User: My target is a bacterial peroxiredoxin of the OsmC family.

Target sequence: MAVRARSQGHLKSRVYSRNFSFEIGQPASFEEKDKYPSAMEYLLGALAGSLSTAFSTECAKDNLDVDDIEISLSGSLHNILAHLGMEEGDPSLSVIELKCFASTFDDEDKVREVWDRSVSRFPIAATLSKAVDLNITLALG

Starting minibinder, 68 residues: HLSPELREFLERLLGAIVQFAREFRASPEEFQEVVDVMVEAANQGASQEEIVRRVNERMNEVLRRQAQ

Structure prediction before any mutation:
């Protein structure tokens, strides 16, 4: 598992993984805010995508039908102004709130067991939970 | 009127708020919300440390709302 990143300017890098590449950075002005994701957005997106994929796949292995999987996340830092250079402090993520919404007509207790397995056995959530308070919830409809 | 030390501090903090808005995709309304916290705290005579704390709290609140 390997990637390479190359700087493409003050606020932008390109990352290469196998035969894929993508840009990471932030816009230089407010008008360019949607041009490419930030590193934080890619990190949160990787967590969401990992859980969505794991949950769907593990449900299928147990013959559970789960539809309309949607994950939303929010995050906070211990000290944003430390990150921004206004004071000393901890710039790391403190809390991630994650809400998964899904629909099922199958046994909800079995679906929740699969969800718990998807959270505990997959590398990104397991890794982040060592450093960040992951508040993870599943809402079944 | 502001002391030179307070004015310099507020200018630096405003620069950090601009950087926050660019980096974390704050809307113009969210940017103004954070600036208003800084200005209100300064007008109330809050210490620089208290102003930083209030601005940090509001920045985190803005981030949480972006996830909806």
């Amino acid at each position: 598992m390997a990637v390479r990143a190359r700087s493409q300017g003050h606020l932008k890098s390109r990352v290469y993984s196998r035969n894929f590449s993508f840009e990471i950075g932030q816009p230089a002005s407010f008008e360019e805010k949607d041009k490419y994701p930030s590193a934080m957005e890619y990190l949160l997106g990787a967590l969401a995508g990992s859980l969505s994929t794991a949950f769907s796949t593990e449900c299928a292995k147990d013959n559970l039908d789960v539809d309309d999987i949607e994950i939303s996340l929010s995050g906070s830092l211990h000290n944003i102004l430390a990150h921004l250079g206004m004071e000393e402090g901890d710039p790391s993520l403190s809390v991630i709130e994650l809400k998964c919404f899904a629909s099922t007509f199958d046994d909800e207790d079995k679906v929740r067991e699969v969800w718990d397995r998807s959270v505990s056995r997959f590398p990104i959530a397991a890794t982040l939970s060592k450093a960040v308070d992951l508040n993870i919830t599943l809402a079944l409809g | 009127h502001l002391s030179p030390e307070l004015r310099e501090f507020l200018e630096r903090l405003l620069g950090a708020i601009v950087q926050f808005a660019r980096e974390f995709r704050a809307s113009p309304e969210e940017f103004q919300e954070v600036v208003d916290v800084m200005v209100e705290a300064a007008n109330q005579g809050a210490s620089q440390e208290e102003i930083v704390r209030r601005v940090n709290e509001r920045m985190n609140e803005v981030l949480r709302r972006q996830a909806q």

Where does it sit?

Expert: Its first and third helices cover a hydrophobic target patch of Ile80, Leu81, Leu84 and Met86. They also reach the target's strand around Ser76 and its loop around Phe30. All structures and outcomes here are computed, not measured, so real binding may differ.

User: What happens with aspartate in place of Glu23, which hydrogen-bonds to target Gln26 and His83?

Expert: The mutant ranks lower than the start. Asp23 keeps the His83 bond but loses Gln26, probably because it is shorter.

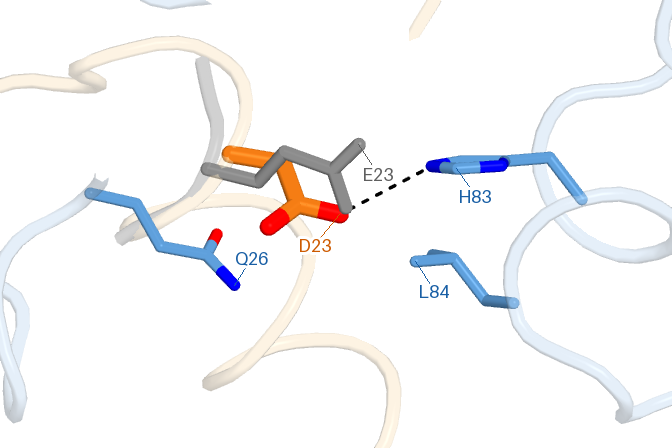
Aspartate (orange) in place of Glu23 (gray), with target Gln26, His83 and Leu84 (blue). These views use one predicted model apiece and draw its polar contacts as dashes; the text follows the consensus of the predictions, so the two can differ.

User: And lysine in place of Val52, which rests against target Leu81?

Expert: The modelled interface improves, making this the running best. Lys52 still touches Leu81 and adds a salt bridge to target Glu87. Its hydrocarbon stem and charged tip seem to suit the patch's acidic edge, although binder Glu49 now also lies near Glu87.

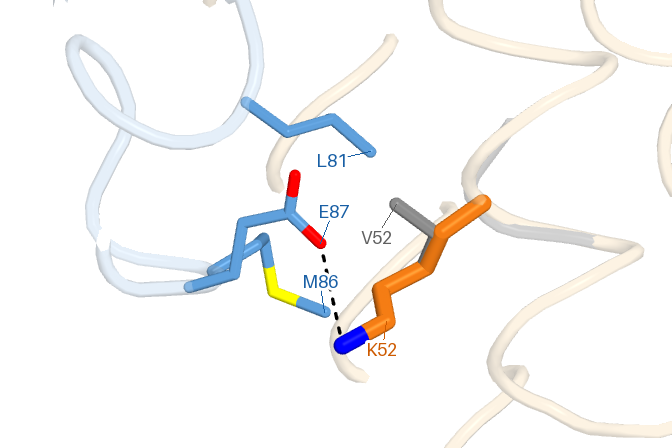
Lysine in place of Val52, with target Leu81 and Glu87.

User: Methionine in place of Leu63, which contacts target Ile80?

Expert: It is predicted to be tolerated, with no clear gain, so leucine stays. Met63 also meets Ile80, plausibly because a flexible hydrophobic chain fits the same space.

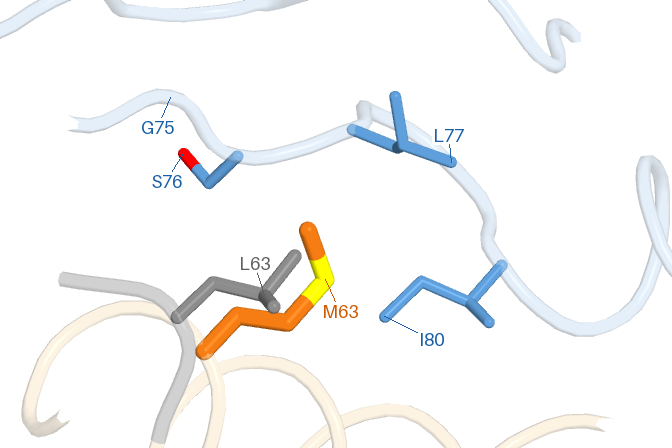
Methionine in place of Leu63, with target Leu77 and Ile80.

User: Take threonine in place of Ser27, leucine in place of Arg64 and glycine in place of Ala67. Ser27 has no steady target contact, Arg64 grazes target Ser74 and Ser76, and Ala67 touches Ser74.

Expert: This mutant outperforms the running best in silico, and all three mutations carry forward. Leu64 lies against target Gly75 and Ser76 and makes a backbone hydrogen bond to Ser74. Gly67 only skims the strand, and Thr27 has no lasting contact. A closer fit at 64 may explain the gain, but no mutation is isolated.

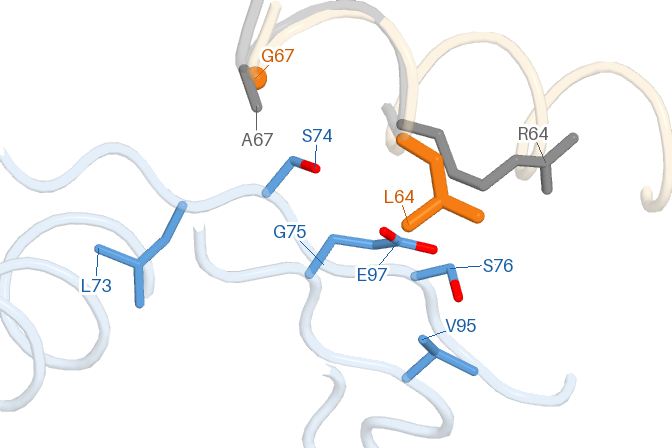
Leucine and glycine in place of Arg64 and Ala67, with target Ser74, Gly75 and Ser76.

User: What about glutamine in place of Leu13, tryptophan in place of Gln19 and tyrosine in place of Arg22? On the target, Leu13 touches Leu81 and Met86, Gln19 grazes Leu84, and Arg22 covers Ala28 through Phe30.

Expert: The modelled interface deteriorates sharply. Tyr22 adds target Pro27, Trp19 still only grazes Leu84, and Gln13 loses Met86 and scarcely reaches Leu81. Lost hydrophobic packing at 13 is a likely contributor.

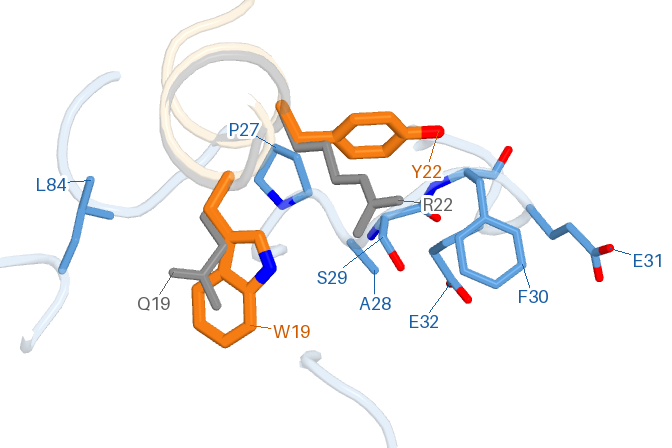
Tryptophan and tyrosine in place of Gln19 and Arg22, with target Pro27, Phe30 and Leu84.

User: Threonine in place of Gln68, which hydrogen-bonds to target Lys99?

Expert: It ranks about level and is not kept. Thr68 hardly reaches Lys99, suggesting that this terminal bond matters little.

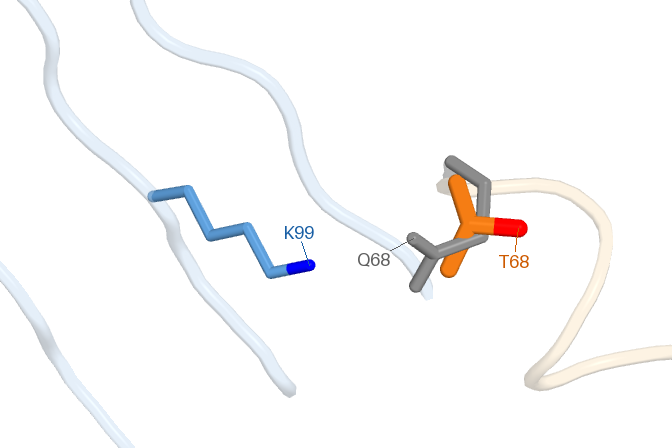
Threonine in place of Gln68, with target Lys99.

User: Consider lysine in place of Arg12, aspartate in place of Asn60 and glutamate in place of Leu63. On the target, Arg12 touches Met86, Asn60 and Leu63 touch Ile80, and Asn60 also meets Ser76 and hydrogen-bonds to Leu77's backbone.

Expert: The mutant is inferior by the score. Lys12 keeps Met86, while Asp60 loses the Leu77 bond, which Glu63 takes over. Partly burying two acids beside Ile80 may be costly.

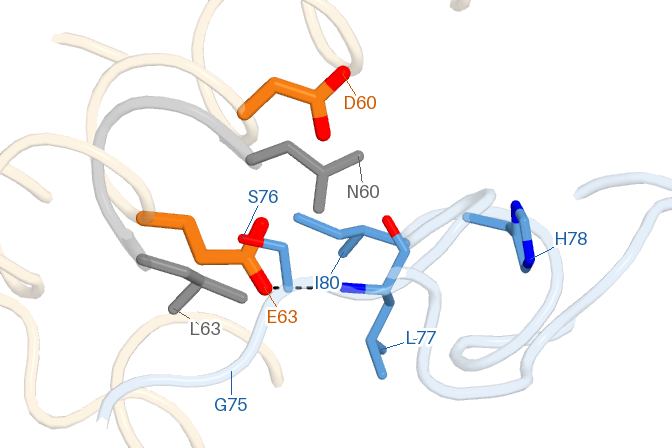
Aspartate and glutamate in place of Asn60 and Leu63, with target Ser76, Leu77 and Ile80.

User: Tyrosine in place of Arg25, with arginine in place of Leu64? Arg25 forms salt bridges with target Asp34 and Glu41, and Leu64 lies along the target strand.

Expert: The pair underperforms in silico. Tyr25 touches target Pro27, Ser38 and Glu41 but cannot form salt bridges, and Arg64 merely brushes Ser76. Either loss could be responsible.

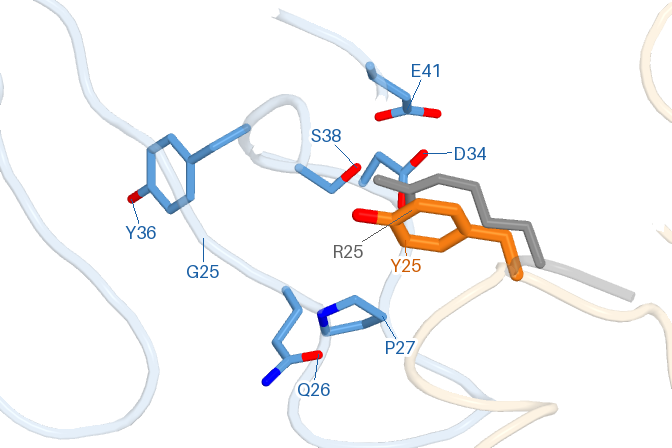
Tyrosine in place of Arg25, with target Pro27, Asp34 and Glu41.

User: How about tryptophan in place of Phe24, which touches target His83, and leucine in place of the salt-bridging Arg25?

Expert: Together they are predicted to be damaging. Trp24 shifts to target Leu77 and Leu25 to Pro27. These nonpolar contacts apparently do not make up for losing His83 and the charge pairing.

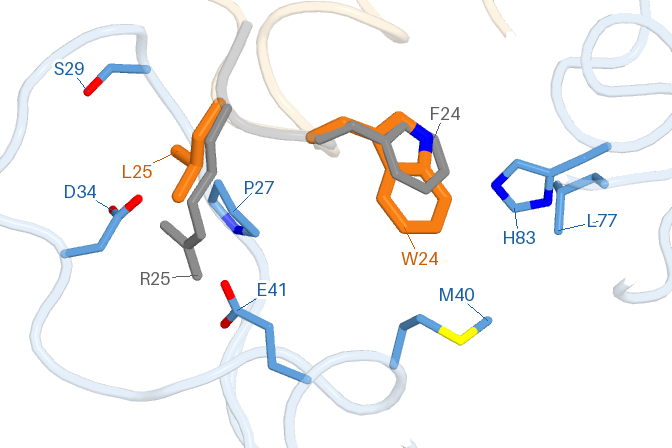
Tryptophan and leucine in place of Phe24 and Arg25, with target Pro27, Leu77 and His83.

User: Phenylalanine in place of Leu63, beside target Ile80?

Expert: It ranks far lower. Phe63 leaves Ile80 for target Gly75, Ser76 and Leu77. The rigid ring probably cannot fit where leucine and methionine do.

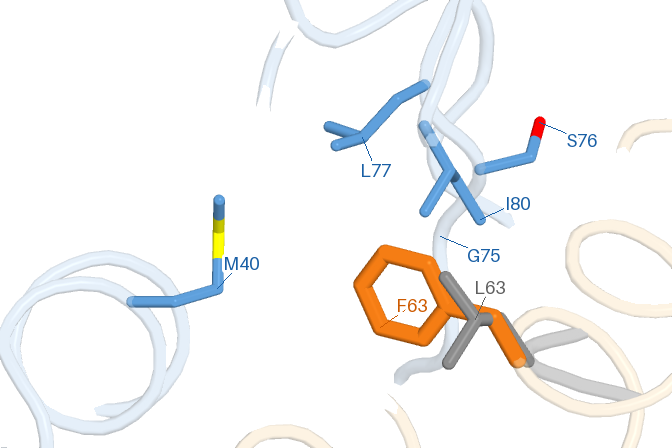
Phenylalanine in place of Leu63, with target Gly75, Ser76, Leu77 and Ile80.

User: And isoleucine in place of both that leucine and Glu49, which sits near the like-charged target Glu87?

Expert: The modelled interface deteriorates. Ile49 removes the repulsion but makes no steady contact, and Ile63 only grazes target Ile80 and the strand. Branching close to the backbone may spoil the fit at 63, though the effects are not separated.

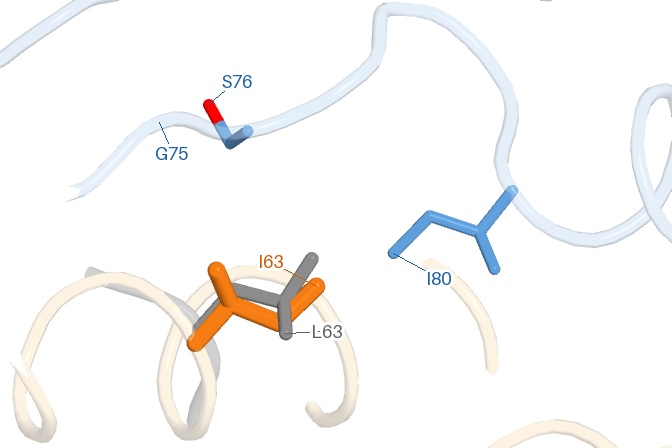
Isoleucine in place of Leu63, with target Gly75, Ser76 and Ile80.

User: Histidine in place of Leu13, with phenylalanine in place of Glu23? Leu13 touches target Leu81 and Met86, and Glu23 hydrogen-bonds to target His83.

Expert: This mutant ranks lower. His13 keeps both neighbours, while Phe23 trades His83 for target Pro27. The missing hydrogen bond and the added polarity at 13 could each contribute.

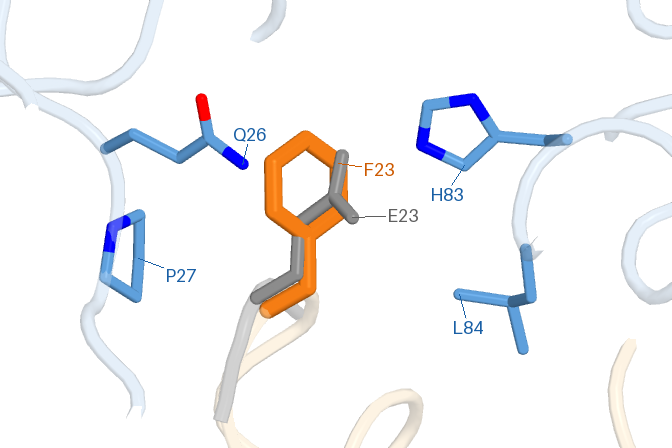
Phenylalanine in place of Glu23, with target Pro27 and His83.

User: What of arginine in place of Gln19 and tryptophan in place of Asn56? On the target, Gln19 grazes Leu84, while Asn56 touches Asn79 and Leu81 and bonds to Ile80's backbone.

Expert: The combination is inferior by the score. Arg19 and Trp56 hydrogen-bond to the target backbone at Leu84 and His78, respectively. However, binder Leu13 loses Leu81, and binder Asn60 and Leu63 lose Ile80, so the bulky tryptophan may be displacing its neighbours.

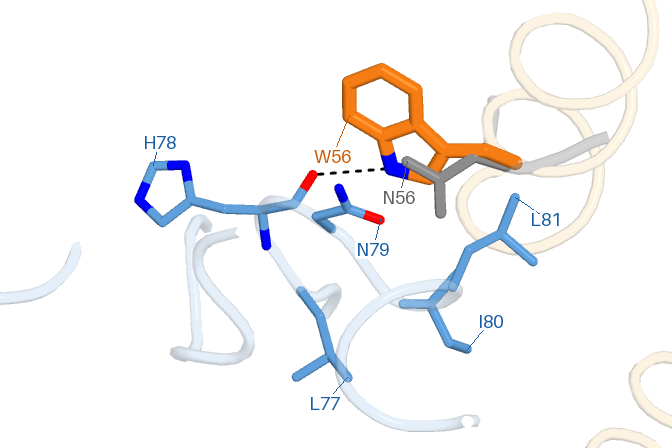
Tryptophan in place of Asn56, with target His78, Ile80 and Leu81.

User: Leucine in place of Arg22, with glutamine in place of Asn60? Arg22 covers target Ala28 through Phe30, and Asn60 touches target Ser76 and Ile80 and bonds to Leu77's backbone.

Expert: This mutant ranks higher and becomes the running best. Leu22 meets target Pro27, Ser29 and Phe30. Gln60 keeps Ile80 and the Leu77 bond, adding hydrogen bonds to target Ser76 and His78. Its longer reach plausibly helps, although Leu22 may share the credit.

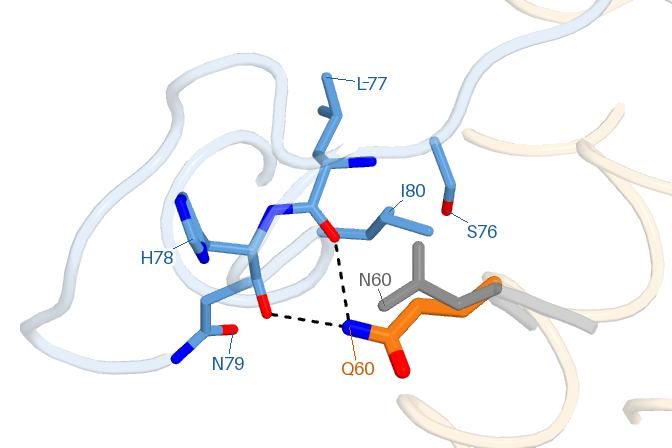
Glutamine in place of Asn60, with target Ser76, Leu77 and His78.

User: Tryptophan in place of Leu13, against target Leu81 and Met86?

Expert: It is predicted to be very damaging. Trp13 touches both, but binder Ala16 loses target Leu84, and binder Asn56 loses its bond to target Ile80. The large ring may wedge the surfaces apart.

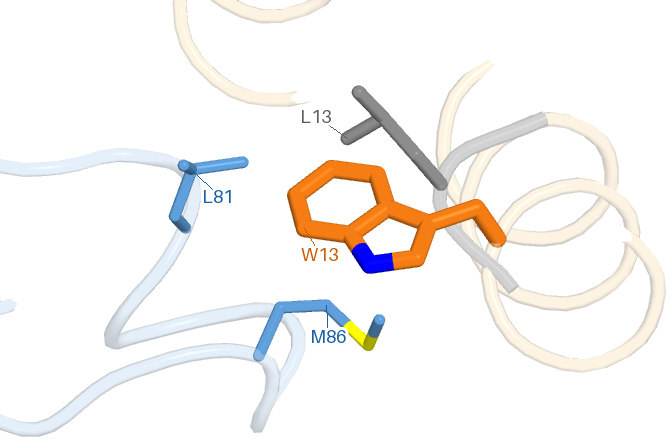
Tryptophan in place of Leu13, with target Leu81 and Met86.

User: Glutamate in place of Arg25, with phenylalanine in place of Leu64? Arg25 now pairs with target Asp34 and bonds to the target backbone at Gly25 and Tyr36. Leu64 contacts target Ser74 through Ser76, plus Val95.

Expert: The mutant underperforms badly in silico. Glu25 faces the target's acidic Asp34 and Glu41, and Phe64 has no stable contact. Repulsion and lost packing probably combine.

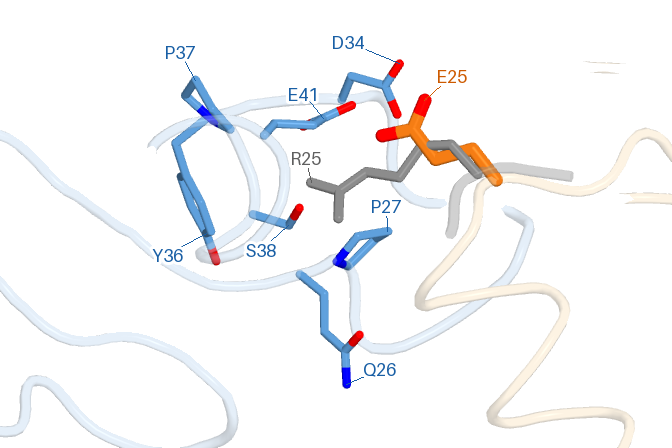
Glutamate in place of Arg25, with target Asp34, Tyr36 and Glu41.

User: Glycine in place of Phe9, which grazes target Met86, and leucine in place of Ala16, which touches target Leu84 and Met86?

Expert: The pair ranks lower. Both positions keep their contacts, which leaves the result unexplained. Glycine might destabilize the helix, or leucine might crowd the patch.

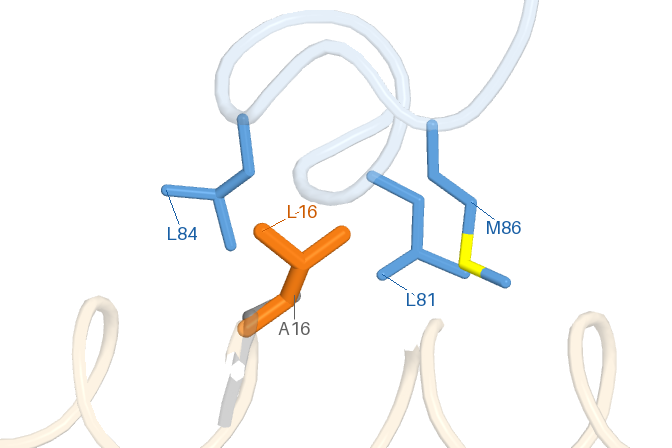
Leucine in place of Ala16, with target Leu84 and Met86.

User: On that same patch, what about alanine in place of Leu13 and asparagine in place of Ala16?

Expert: The modelled interface deteriorates greatly. Ala13 no longer reaches target Leu81, and Asn16 sets a polar amide against target Leu84 and Met86. Both plausibly make a poorer match for this hydrophobic surface.

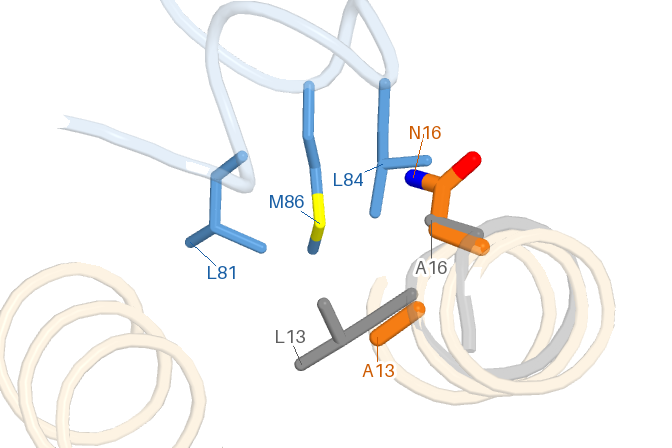
Alanine and asparagine in place of Leu13 and Ala16, with target Leu81, Leu84 and Met86.

User: Aspartate in place of Glu23, with isoleucine in place of Phe24? Both originals touch target His83, and Glu23 also meets target Gln26.

Expert: This mutant is far inferior by the score. Asp23 hydrogen-bonds to both partners, but Ile24 has no steady contact, and binder Leu64 loses target Ser74 and Gly75. Aspartate alone already ranks lower, and removing the ring may compound that.

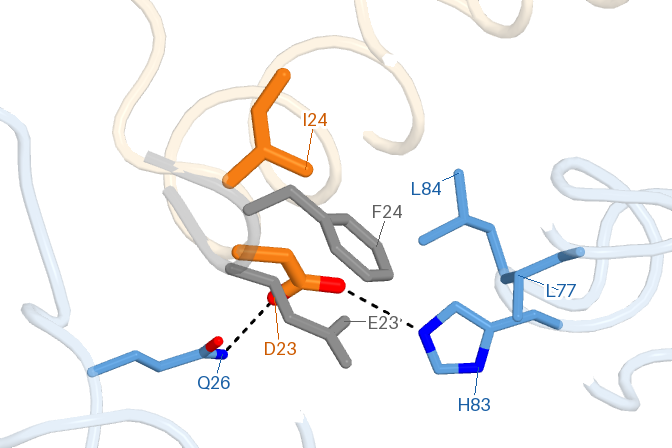
Aspartate and isoleucine in place of Glu23 and Phe24, with target Gln26 and His83.

User: Which design is best overall?

Expert: The one carrying Leu22, Thr27, Lys52, Gln60, Leu64 and Gly67. It ranks far higher than the start, and its interface is predicted with confidence.

Final sequence: HLSPELREFLERLLGAIVQFALEFRATPEEFQEVVDVMVEAANQGASQEEIKRRVNERMQEVLLRQGQ

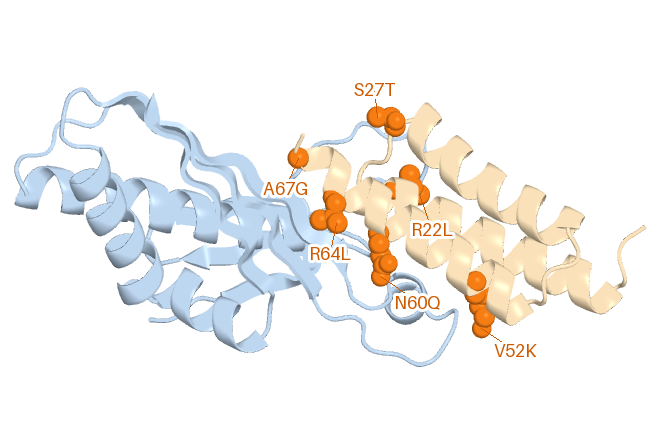
The final complex, with the target pale blue, the binder pale orange and the changed side chains as orange spheres.

User: So what does this target want from a binder?

Expert: The predictions favor closely fitting hydrophobic side chains over target Ile80, Leu81, Leu84 and Met86. The binder supplies Leu13, a small Ala16, Phe20, Met59, and leucine or methionine at 63. At the flanks, they favor binder Leu22 by target Phe30, Phe24 by target His83 and Leu64 along the strand.

The favored polar residues have the reach and charge to meet specific target partners: Glu23 for His83, Arg25 for Asp34, Lys52 for Glu87, and the amides of Asn56 and Gln60 for the backbone between Ser76 and Leu81.

The predictions disfavor tryptophan at 13, phenylalanine at 63 and a shorter acid at 23. Less certainly, since these come in combination, they also disfavor polar residues at 13 or 16, acids at 60 and 63, bulk at 56, and replacing Phe24, Arg25 or Leu64.